Mutating a minibinder against the Aurunvirus tail assembly chaperone

The target is the Aurunvirus tail assembly chaperone, or possibly one domain of it: MATSKMTRSSVEETAAAEVNNGFDFGEPEVVPVEIATGKFLYLKEPCADDLMAIAAINDDQKLTEIEATLQTICILHSPEVGGKKLSMRDAKRLTARHLKKIGEAMSVLLGSDE

The starting design is a 70-residue minibinder: SSETARIRIYLRTLLQMYPIAAEDYERVRRRRAARGGEEEDEEDEEELEELESILREFRPLIERAERRLQ

Modelled complex:
């Protein structure tokens, strides 16, 4: 039983654990992406809600494919404690170097077998 | 399955990252052409080589993801 891991709100995590001890799924895997020297974005393993949100983004006829991709990255972003969630405005500043590193991190999170 | 859904998301994301990276490549290529290729533009040549390498590396990632969905 692991309720010691940090979440955005311990009340929400505690409530979930209190409902069912068998519903402690643990914390998602988080992979760092070094976007600049000493500066990291962290991407998380998506839960089912994240996958559903990504599916909805990919089905949204109002979004270009590039916008859908950047919103997917924003969904996978896991801000540090006290940090900000990656916004679309910030995601639009990602370069090819950043995207390459993000793609490598996504290989670990989403496509782990070689 | 959950694994299949993750791989599909990964593949779709890779396929969309390629044109984003290609736009960066074209932007640098146009900037270099506007400067006329002087020796002071060696940074642009190195950046173009790096971007070409990045674009080439997307292909095997895409192929592996596609294979896993078959």
């Amino acid at each position: 039983m692991a309720t010691s891991k940090m979440t955005r709100s311990s009340v929400e995590e505690t409530a979930a654990a209190e409902v069912n001890n068998g519903f402690d799924f643990g914390e998602p895997e988080v992979v760092p992406v070094e976007i600049a020297t000493g500066k990291f974005l962290y991407l998380k393993e998506p839960c089912a809600d994240d996958l559903m949100a990504i599916a909805a983004i990919n089905d949204d006829q109002k979004l270009t494919e590039i916008e859908a991709t950047l919103q997917t990255i924003c969904i996978l972003h896991s801000p540090e404690v006290g940090g900000k969630k990656l916004s679309m405005r910030d995601a639009k500043r990602l370069t090819a170097r950043h995207l390459k590193k993000i793609g490598e991190a996504m290989s670990v999170l989403l496509g782990s077998d070689e | 399955s959950s694994e299949t859904a993750r791989i599909r998301i990964y593949l779709r994301t890779l396929l969309q990252m390629y044109p984003i990276a290609a736009e960066d490549y074209e932007r640098v290529r146009r900037r270099r052409a506007a400067r006329g290729g002087e020796e002071e533009d060696e940074e642009d040549e190195e950046e173009l080589e790096e971007l070409e390498s990045i674009l080439r590396e997307f292909r095997p990632l895409i192929e592996r993801a596609e294979r896993r969905l078959q």

All structures and binding effects here are computed rather than measured, so they could be mistaken.

Candidate 1. With p.Met17Phe, binding is predicted to weaken relative to the parent, which is the starting design. Met17, in the binder's first helix, nestles among the target's Thr69, Ile73, Leu99, Ile102 and Gly103. Phenylalanine suits that mostly hydrophobic setting chemically, but the mutant cannot be placed reliably on the target. Shape is the likely problem, since methionine can bend to fit between side chains and a rigid ring cannot. The parent stays.

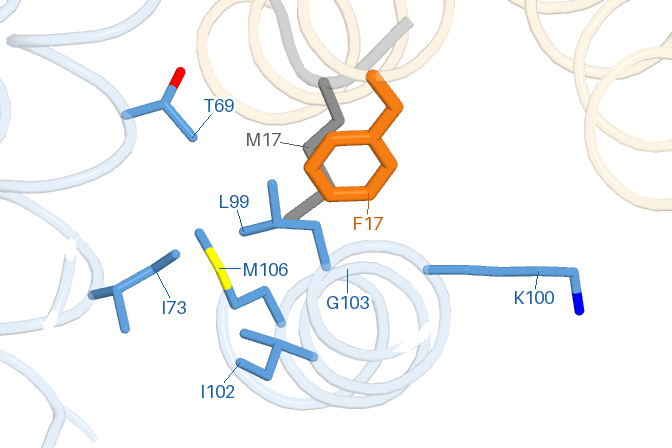
Close-up of p.Met17Phe, with the old side chain in gray, the new one in orange and target residues, including Thr69, Ile73, Leu99 and Ile102, in blue. These views use one predicted model apiece and draw its polar contacts as dashes; the text follows the consensus of the predictions, so the two can differ.

Candidate 2. Applied to this binder, p.Tyr10Phe is predicted to be detrimental to binding. Tyr10, also in the first helix, lies against the target's Met106, Ser107 and Leu110. The mutation removes only the hydroxyl, yet the binding mode becomes uncertain. The tyrosine shows no hydrogen bond to the target, so its contacts do not explain the loss. The mutation is dropped.

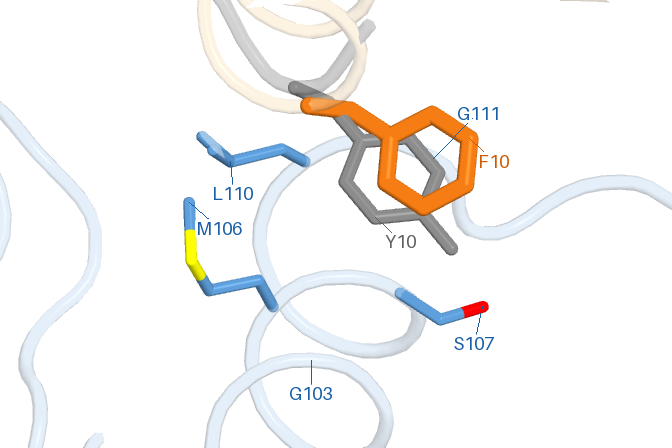
The p.Tyr10Phe mutant overlaid on the parent's pose, near target Met106, Ser107 and Leu110.

Candidate 3. Given p.Ile20Met, the model would expect diminished binding. Ile20 sits a helical turn beyond the binder's Met17 and touches the target's Ile66 and Leu99. With methionine there, no dependable arrangement of the complex emerges. Both residues are nonpolar, so I would infer that this patch prefers isoleucine's compact, branched shape to a longer side chain. Ile20 is kept.

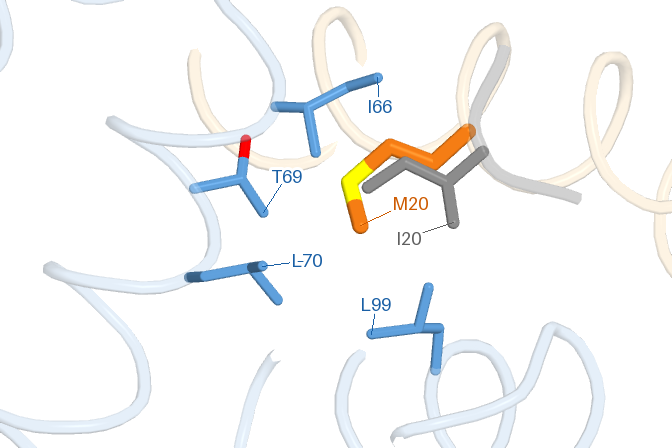
Position 20 in p.Ile20Met, with target Ile66, Thr69, Leu70 and Leu99.

Candidate 4. Assuming the binder acquires p.Ile54Trp, the complex is expected to be less stable. The binder's Ile54 is in its second helix and rests against the target's Arg97 and Lys100. Although those residues have charged tips, their hydrocarbon stems make reasonable partners for isoleucine. Tryptophan may be too bulky to lie along them, but the mutant's placement is too doubtful to confirm that. The parent is unchanged.

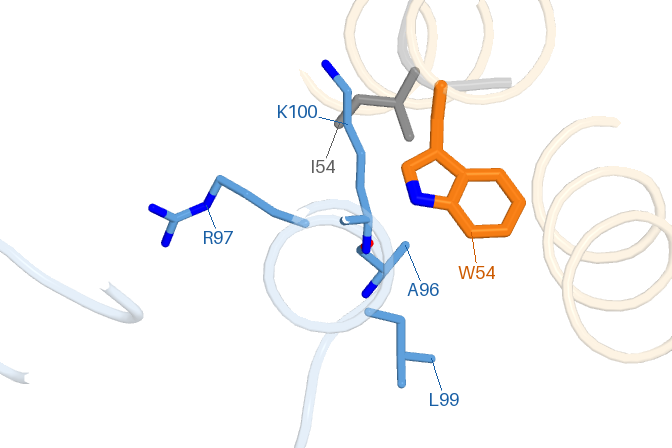
The binder mutation p.Ile54Trp beside target Ala96, Arg97, Leu99 and Lys100.

Candidate 5. With p.Gln16Arg, predicted binding improves greatly. Gln16, in the first helix, merely touches the target's Glu65. Arginine keeps that contact, forms a salt bridge with Glu65 and hydrogen bonds to the target's Asn58. A long, positive side chain that can serve both an acid and an amide probably accounts for much of the gain.

The rest of the helix shifts its contacts too. The binder's Arg6 now leans on target Pro46, but loses its hydrogen bond to that residue's backbone and its contact with Leu110. Binder Ile7 picks up Leu110, while Tyr10 trades target Ser107 for Leu109. This candidate becomes the parent.

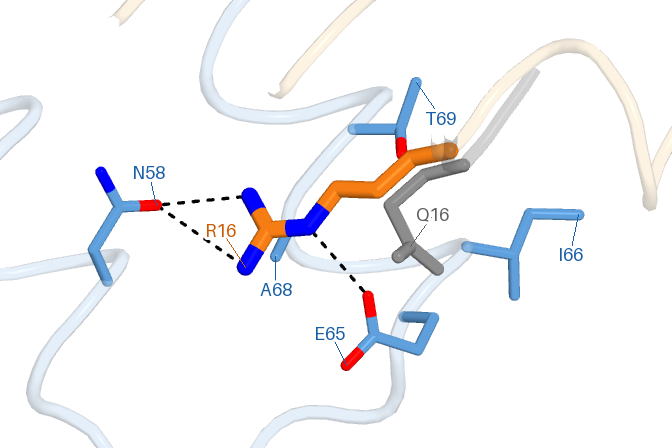
The p.Gln16Arg site, with target Asn58, Glu65, Ile66 and Thr69.

Candidate 6. In the new parent, p.Arg68Ala is predicted to be highly detrimental to binding. Arg68, near the end of the binder's second helix, hydrogen bonds to the backbone of target Leu110 and Gly111 and touches Asp113. It thus holds the spot where a target helix gives way to a loop, and where exposed carbonyls typically welcome a positive hydrogen bond donor. Alanine has neither the reach nor the donor groups, which plausibly explains why the mutant finds no convincing fit. Arg68 stays.

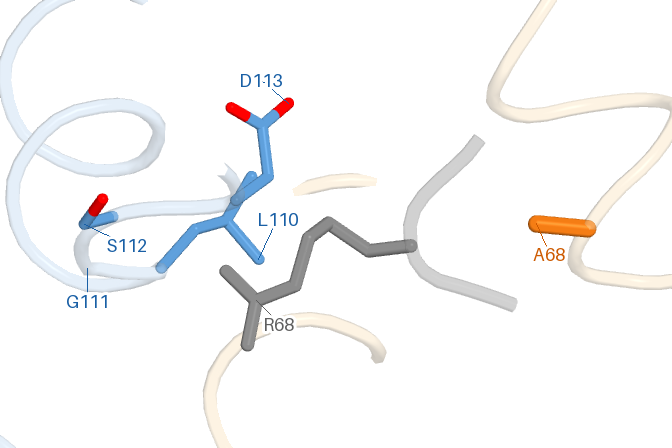
The p.Arg68Ala mutant superimposed on the parent's pose, with target Leu110, Gly111, Ser112 and Asp113.

Candidate 7. Given p.Ile20Tyr, the model would expect sharply diminished binding. In this parent, the binder's Ile20 contacts the target's Ile66, Thr69 and Leu99. Tyrosine brings a large ring and a polar tip to that mostly nonpolar patch, and the docking becomes unreliable. Together with the methionine result, this suggests that the site wants a compact hydrophobic residue and gains nothing from extra length. The mutation is discarded.

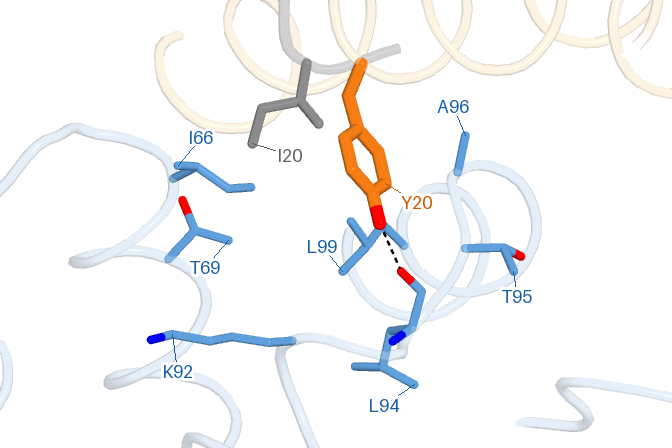
A view of p.Ile20Tyr among target residues including Ile66, Thr69, Ala96 and Leu99.

Candidate 8. Assuming the binder acquires p.Arg6Lys, the complex is predicted to be more stable. Arg6, early in the first helix, forms a salt bridge with Glu45 and touches Pro46, both in a target loop. Lysine preserves those interactions and also reaches the target's Leu51. Its slimmer end may let the hydrocarbon stem settle closer to the leucine while still supplying the positive charge. The binder's Glu3 now comes near target Glu45, a pairing of like charges that is apparently tolerated. Lys6 joins Arg16 in the parent.

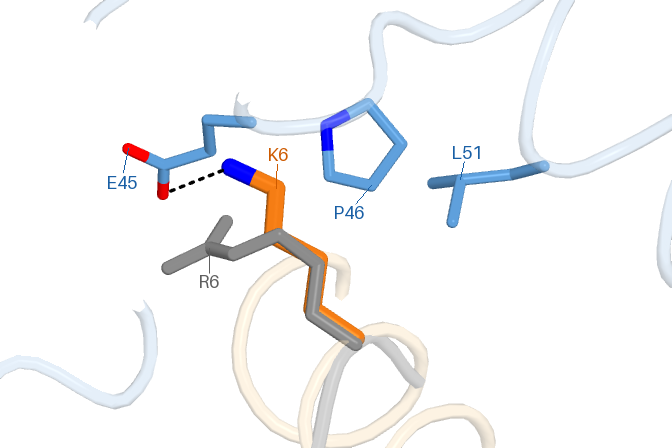
The p.Arg6Lys mutation next to target Glu45, Pro46 and Leu51.

Candidate 9. With p.Leu14Phe, modelled binding weakens severely. Leu14, in the binder's first helix, sits over the target's Gly103. Glycine has no side chain, so the leucine is approaching the backbone of a target helix directly. A larger, stiffer ring could prop the helices apart here, although the mutant gives no trustworthy complex in which to check. Leu14 is retained.

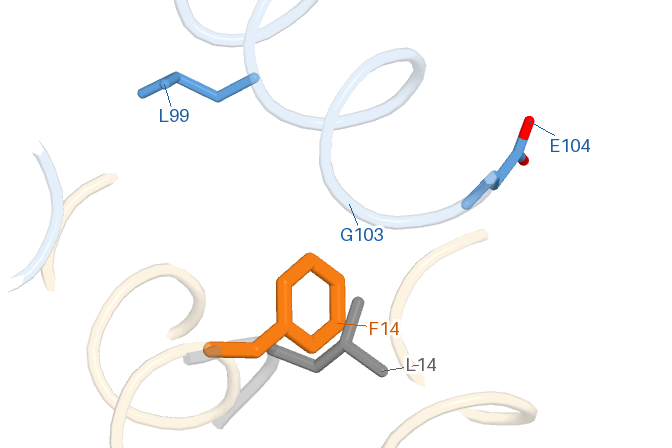
Position 14 in p.Leu14Phe, facing target Leu99, Gly103 and Glu104.

Candidate 10. Applied to the parent that now carries Lys6 and Arg16, p.Tyr10Phe is predicted to be very harmful to binding. The binder's Tyr10 here touches target Met106, Leu109 and Leu110. On paper those hydrophobic neighbors should suit phenylalanine, but once again its binding mode is unresolved, and the contacts offer no clear reason. Even a conservative swap can be costly in these predictions. The parent stands.

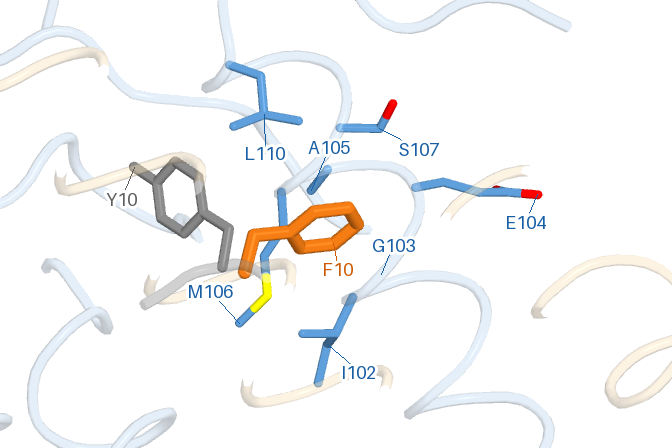
The p.Tyr10Phe mutant laid over the parent's pose, with target Gly103, Met106, Ser107 and Leu110.

Candidate 11. Given p.Met17Phe in this parent, the model would expect much poorer binding. The binder's Met17 now sits among the target's Ile73, Leu99, Ile102 and Met106, an entirely nonpolar set. As in candidate 1, phenylalanine leaves the position of the binder in doubt. Seeing this in both backgrounds supports the inference that the pocket needs a slender, flexible side chain as well as a greasy one. Met17 remains.

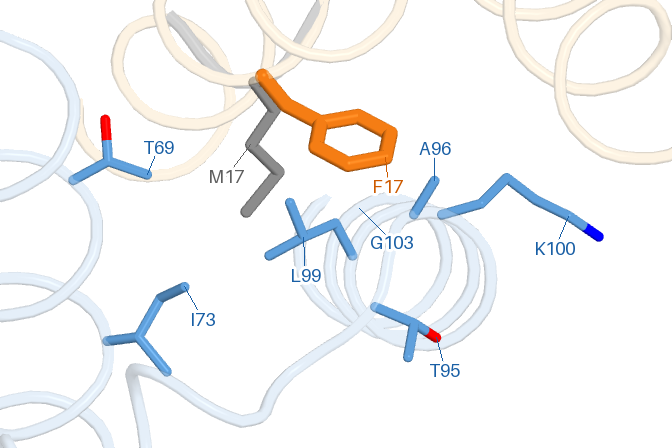
The p.Met17Phe mutant aligned to the parent's pose, near target Thr69, Ile73, Leu99 and Gly103.

Candidate 12. If the binder acquires p.Arg16Pro, the complex is expected to be far less stable. The binder's Arg16 supplies the hydrogen bond to target Asn58 and the salt bridge to Glu65, and proline can make neither. It also lacks the backbone NH that a helix relies on, so it may distort the stretch that carries the binder's Met17 and Ile20. No credible docked structure results, and the two likely costs cannot be separated. Arg16 is kept.

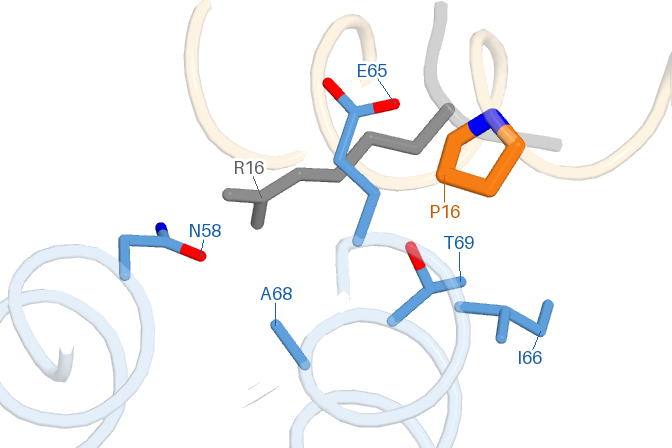
The p.Arg16Pro site, with target Asn58, Glu65, Ala68 and Thr69.

Candidate 13. With p.Phe58Met, predicted binding falls steeply. Phe58, in the binder's second helix, lies against the target's Leu99 and Lys100. A broad, flat ring is well suited to covering a leucine and the stem of a lysine. Methionine is narrower and more mobile, so it probably covers them less well, and the model cannot settle on how this mutant binds. Compare position 17, where the preference between these same amino acids runs the other way. The parent is unchanged.

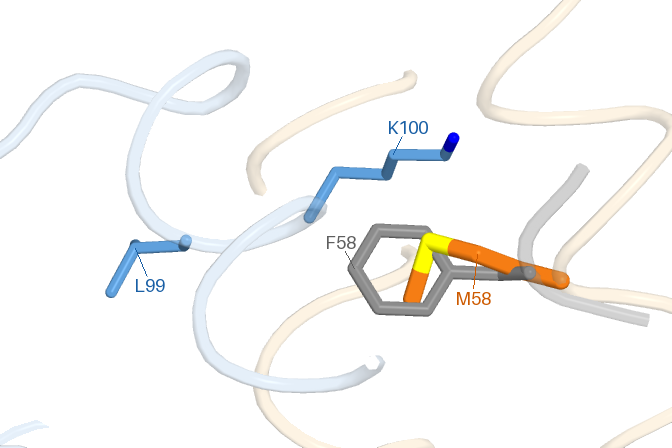
The binder mutation p.Phe58Met beside target Leu99 and Lys100.

Candidate 14. Applied to this binder, p.Ile9Ser is predicted to be strongly detrimental to binding. Ile9, in the first helix, makes hydrophobic contact with the target's Leu51 and Ile54. Serine is small and polar, so it would presumably leave a gap and put a hydroxyl against side chains that cannot hydrogen bond with it. The mutant has no well-defined position on the target, and Ile9 stays.

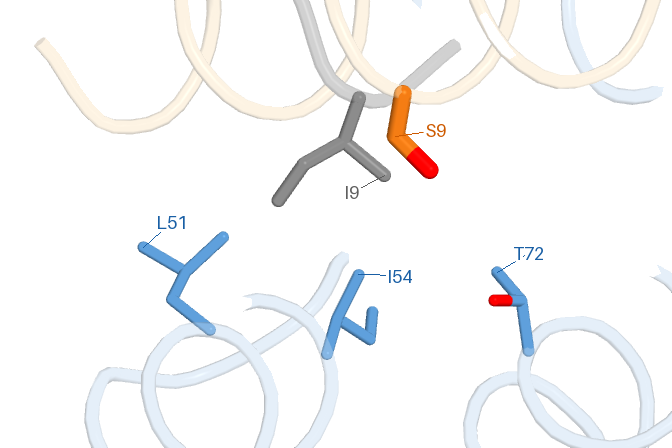
The p.Ile9Ser mutant overlaid on the parent's pose, with target Leu51, Ile54 and Thr72.

Candidate 15. Given p.Tyr10Val, the model would expect improved binding. Where the binder's Tyr10 touches target Met106, Leu109 and Leu110, valine keeps Met106 and Leu110. Binder Lys6 gives up its contact with target Leu51 but gains a hydrogen bond to the backbone of Leu109, and binder Arg64 comes to rest against Leu110.

Removing the ring may let these neighbors close in around the end of the target helix. That reading fits phenylalanine, which keeps the ring, bringing no benefit, though it leaves open why phenylalanine fares worse than tyrosine. This candidate becomes the parent.

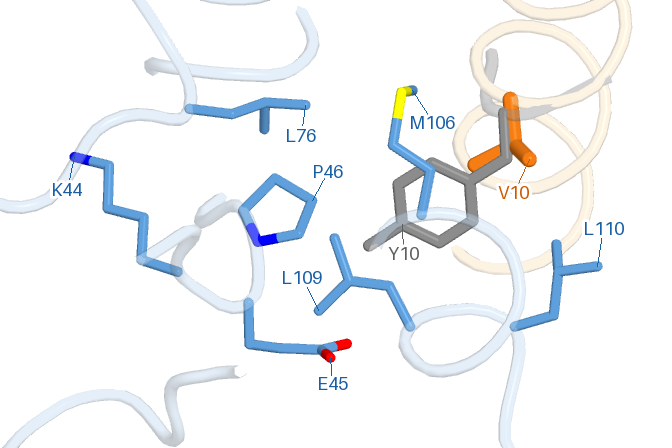
A view of p.Tyr10Val with target Glu45, Pro46, Met106, Leu109 and Leu110.

Candidate 16. Assuming this parent acquires p.Leu14Phe, the complex is predicted to be much less stable. The binder's Leu14 still faces the target's Gly103, and phenylalanine again yields no reliable binding mode. Shrinking position 10, a helical turn away, does not appear to make room for a ring here, which suggests that the limit is set locally by the target's backbone. The mutation is not kept.

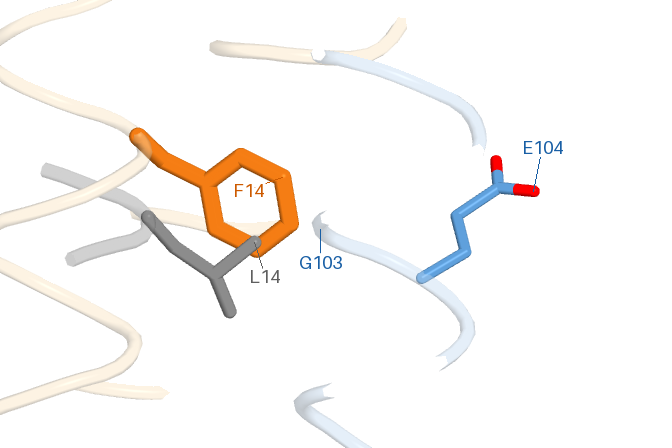
The p.Leu14Phe mutation opposite target Gly103 and Glu104.

The best design overall is candidate 15, which carries p.Arg6Lys, p.Tyr10Val and p.Gln16Arg. It is predicted to bind far better than the starting design, and its interface is modelled with confidence.

Its sequence is: SSETAKIRIVLRTLLRMYPIAAEDYERVRRRRAARGGEEEDEEDEEELEELESILREFRPLIERAERRLQ

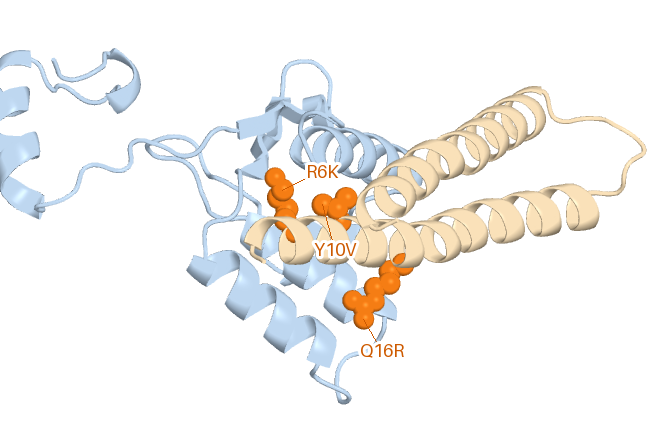
The whole final complex, with the target in pale blue, the binder in pale orange and the side chains that differ from the start as orange spheres.

So what does this target want? The predictions favor a first helix with closely fitted hydrophobic side chains and a positive charge at either end of them. The binder's Ile9 covers target Leu51 and Ile54, a small Val10 meets Met106 and Leu110, and Leu14 lies over Gly103. Flexible Met17 fits among target Ile73, Leu99 and Ile102, while compact Ile20 meets Ile66, Thr69 and Leu99. For the charges, lysine is preferred to arginine at position 6, opposite target Glu45. Arginine at position 16, pairing with target Glu65 and Asn58, gives the largest predicted gain.

On the second helix, the predictions favor isoleucine at 54 against the target's Arg97 and Lys100, an aromatic ring at 58 against Leu99 and Lys100, and arginine at 68 to hydrogen bond to the backbone around Leu110. The binder's Glu50, Glu57 and Arg64 form modelled salt bridges with target Arg97, Lys100 and Asp113 respectively, but no candidate tests them.

The predictions argue against phenylalanine at 10, 14 or 17, methionine or tyrosine at 20, tryptophan at 54 and methionine at 58. They also disfavor serine at 9, proline at 16 and alanine at 68. On this surface, matching the shape of each nonpolar patch and pairing the charges around it looks more useful than adding bulk.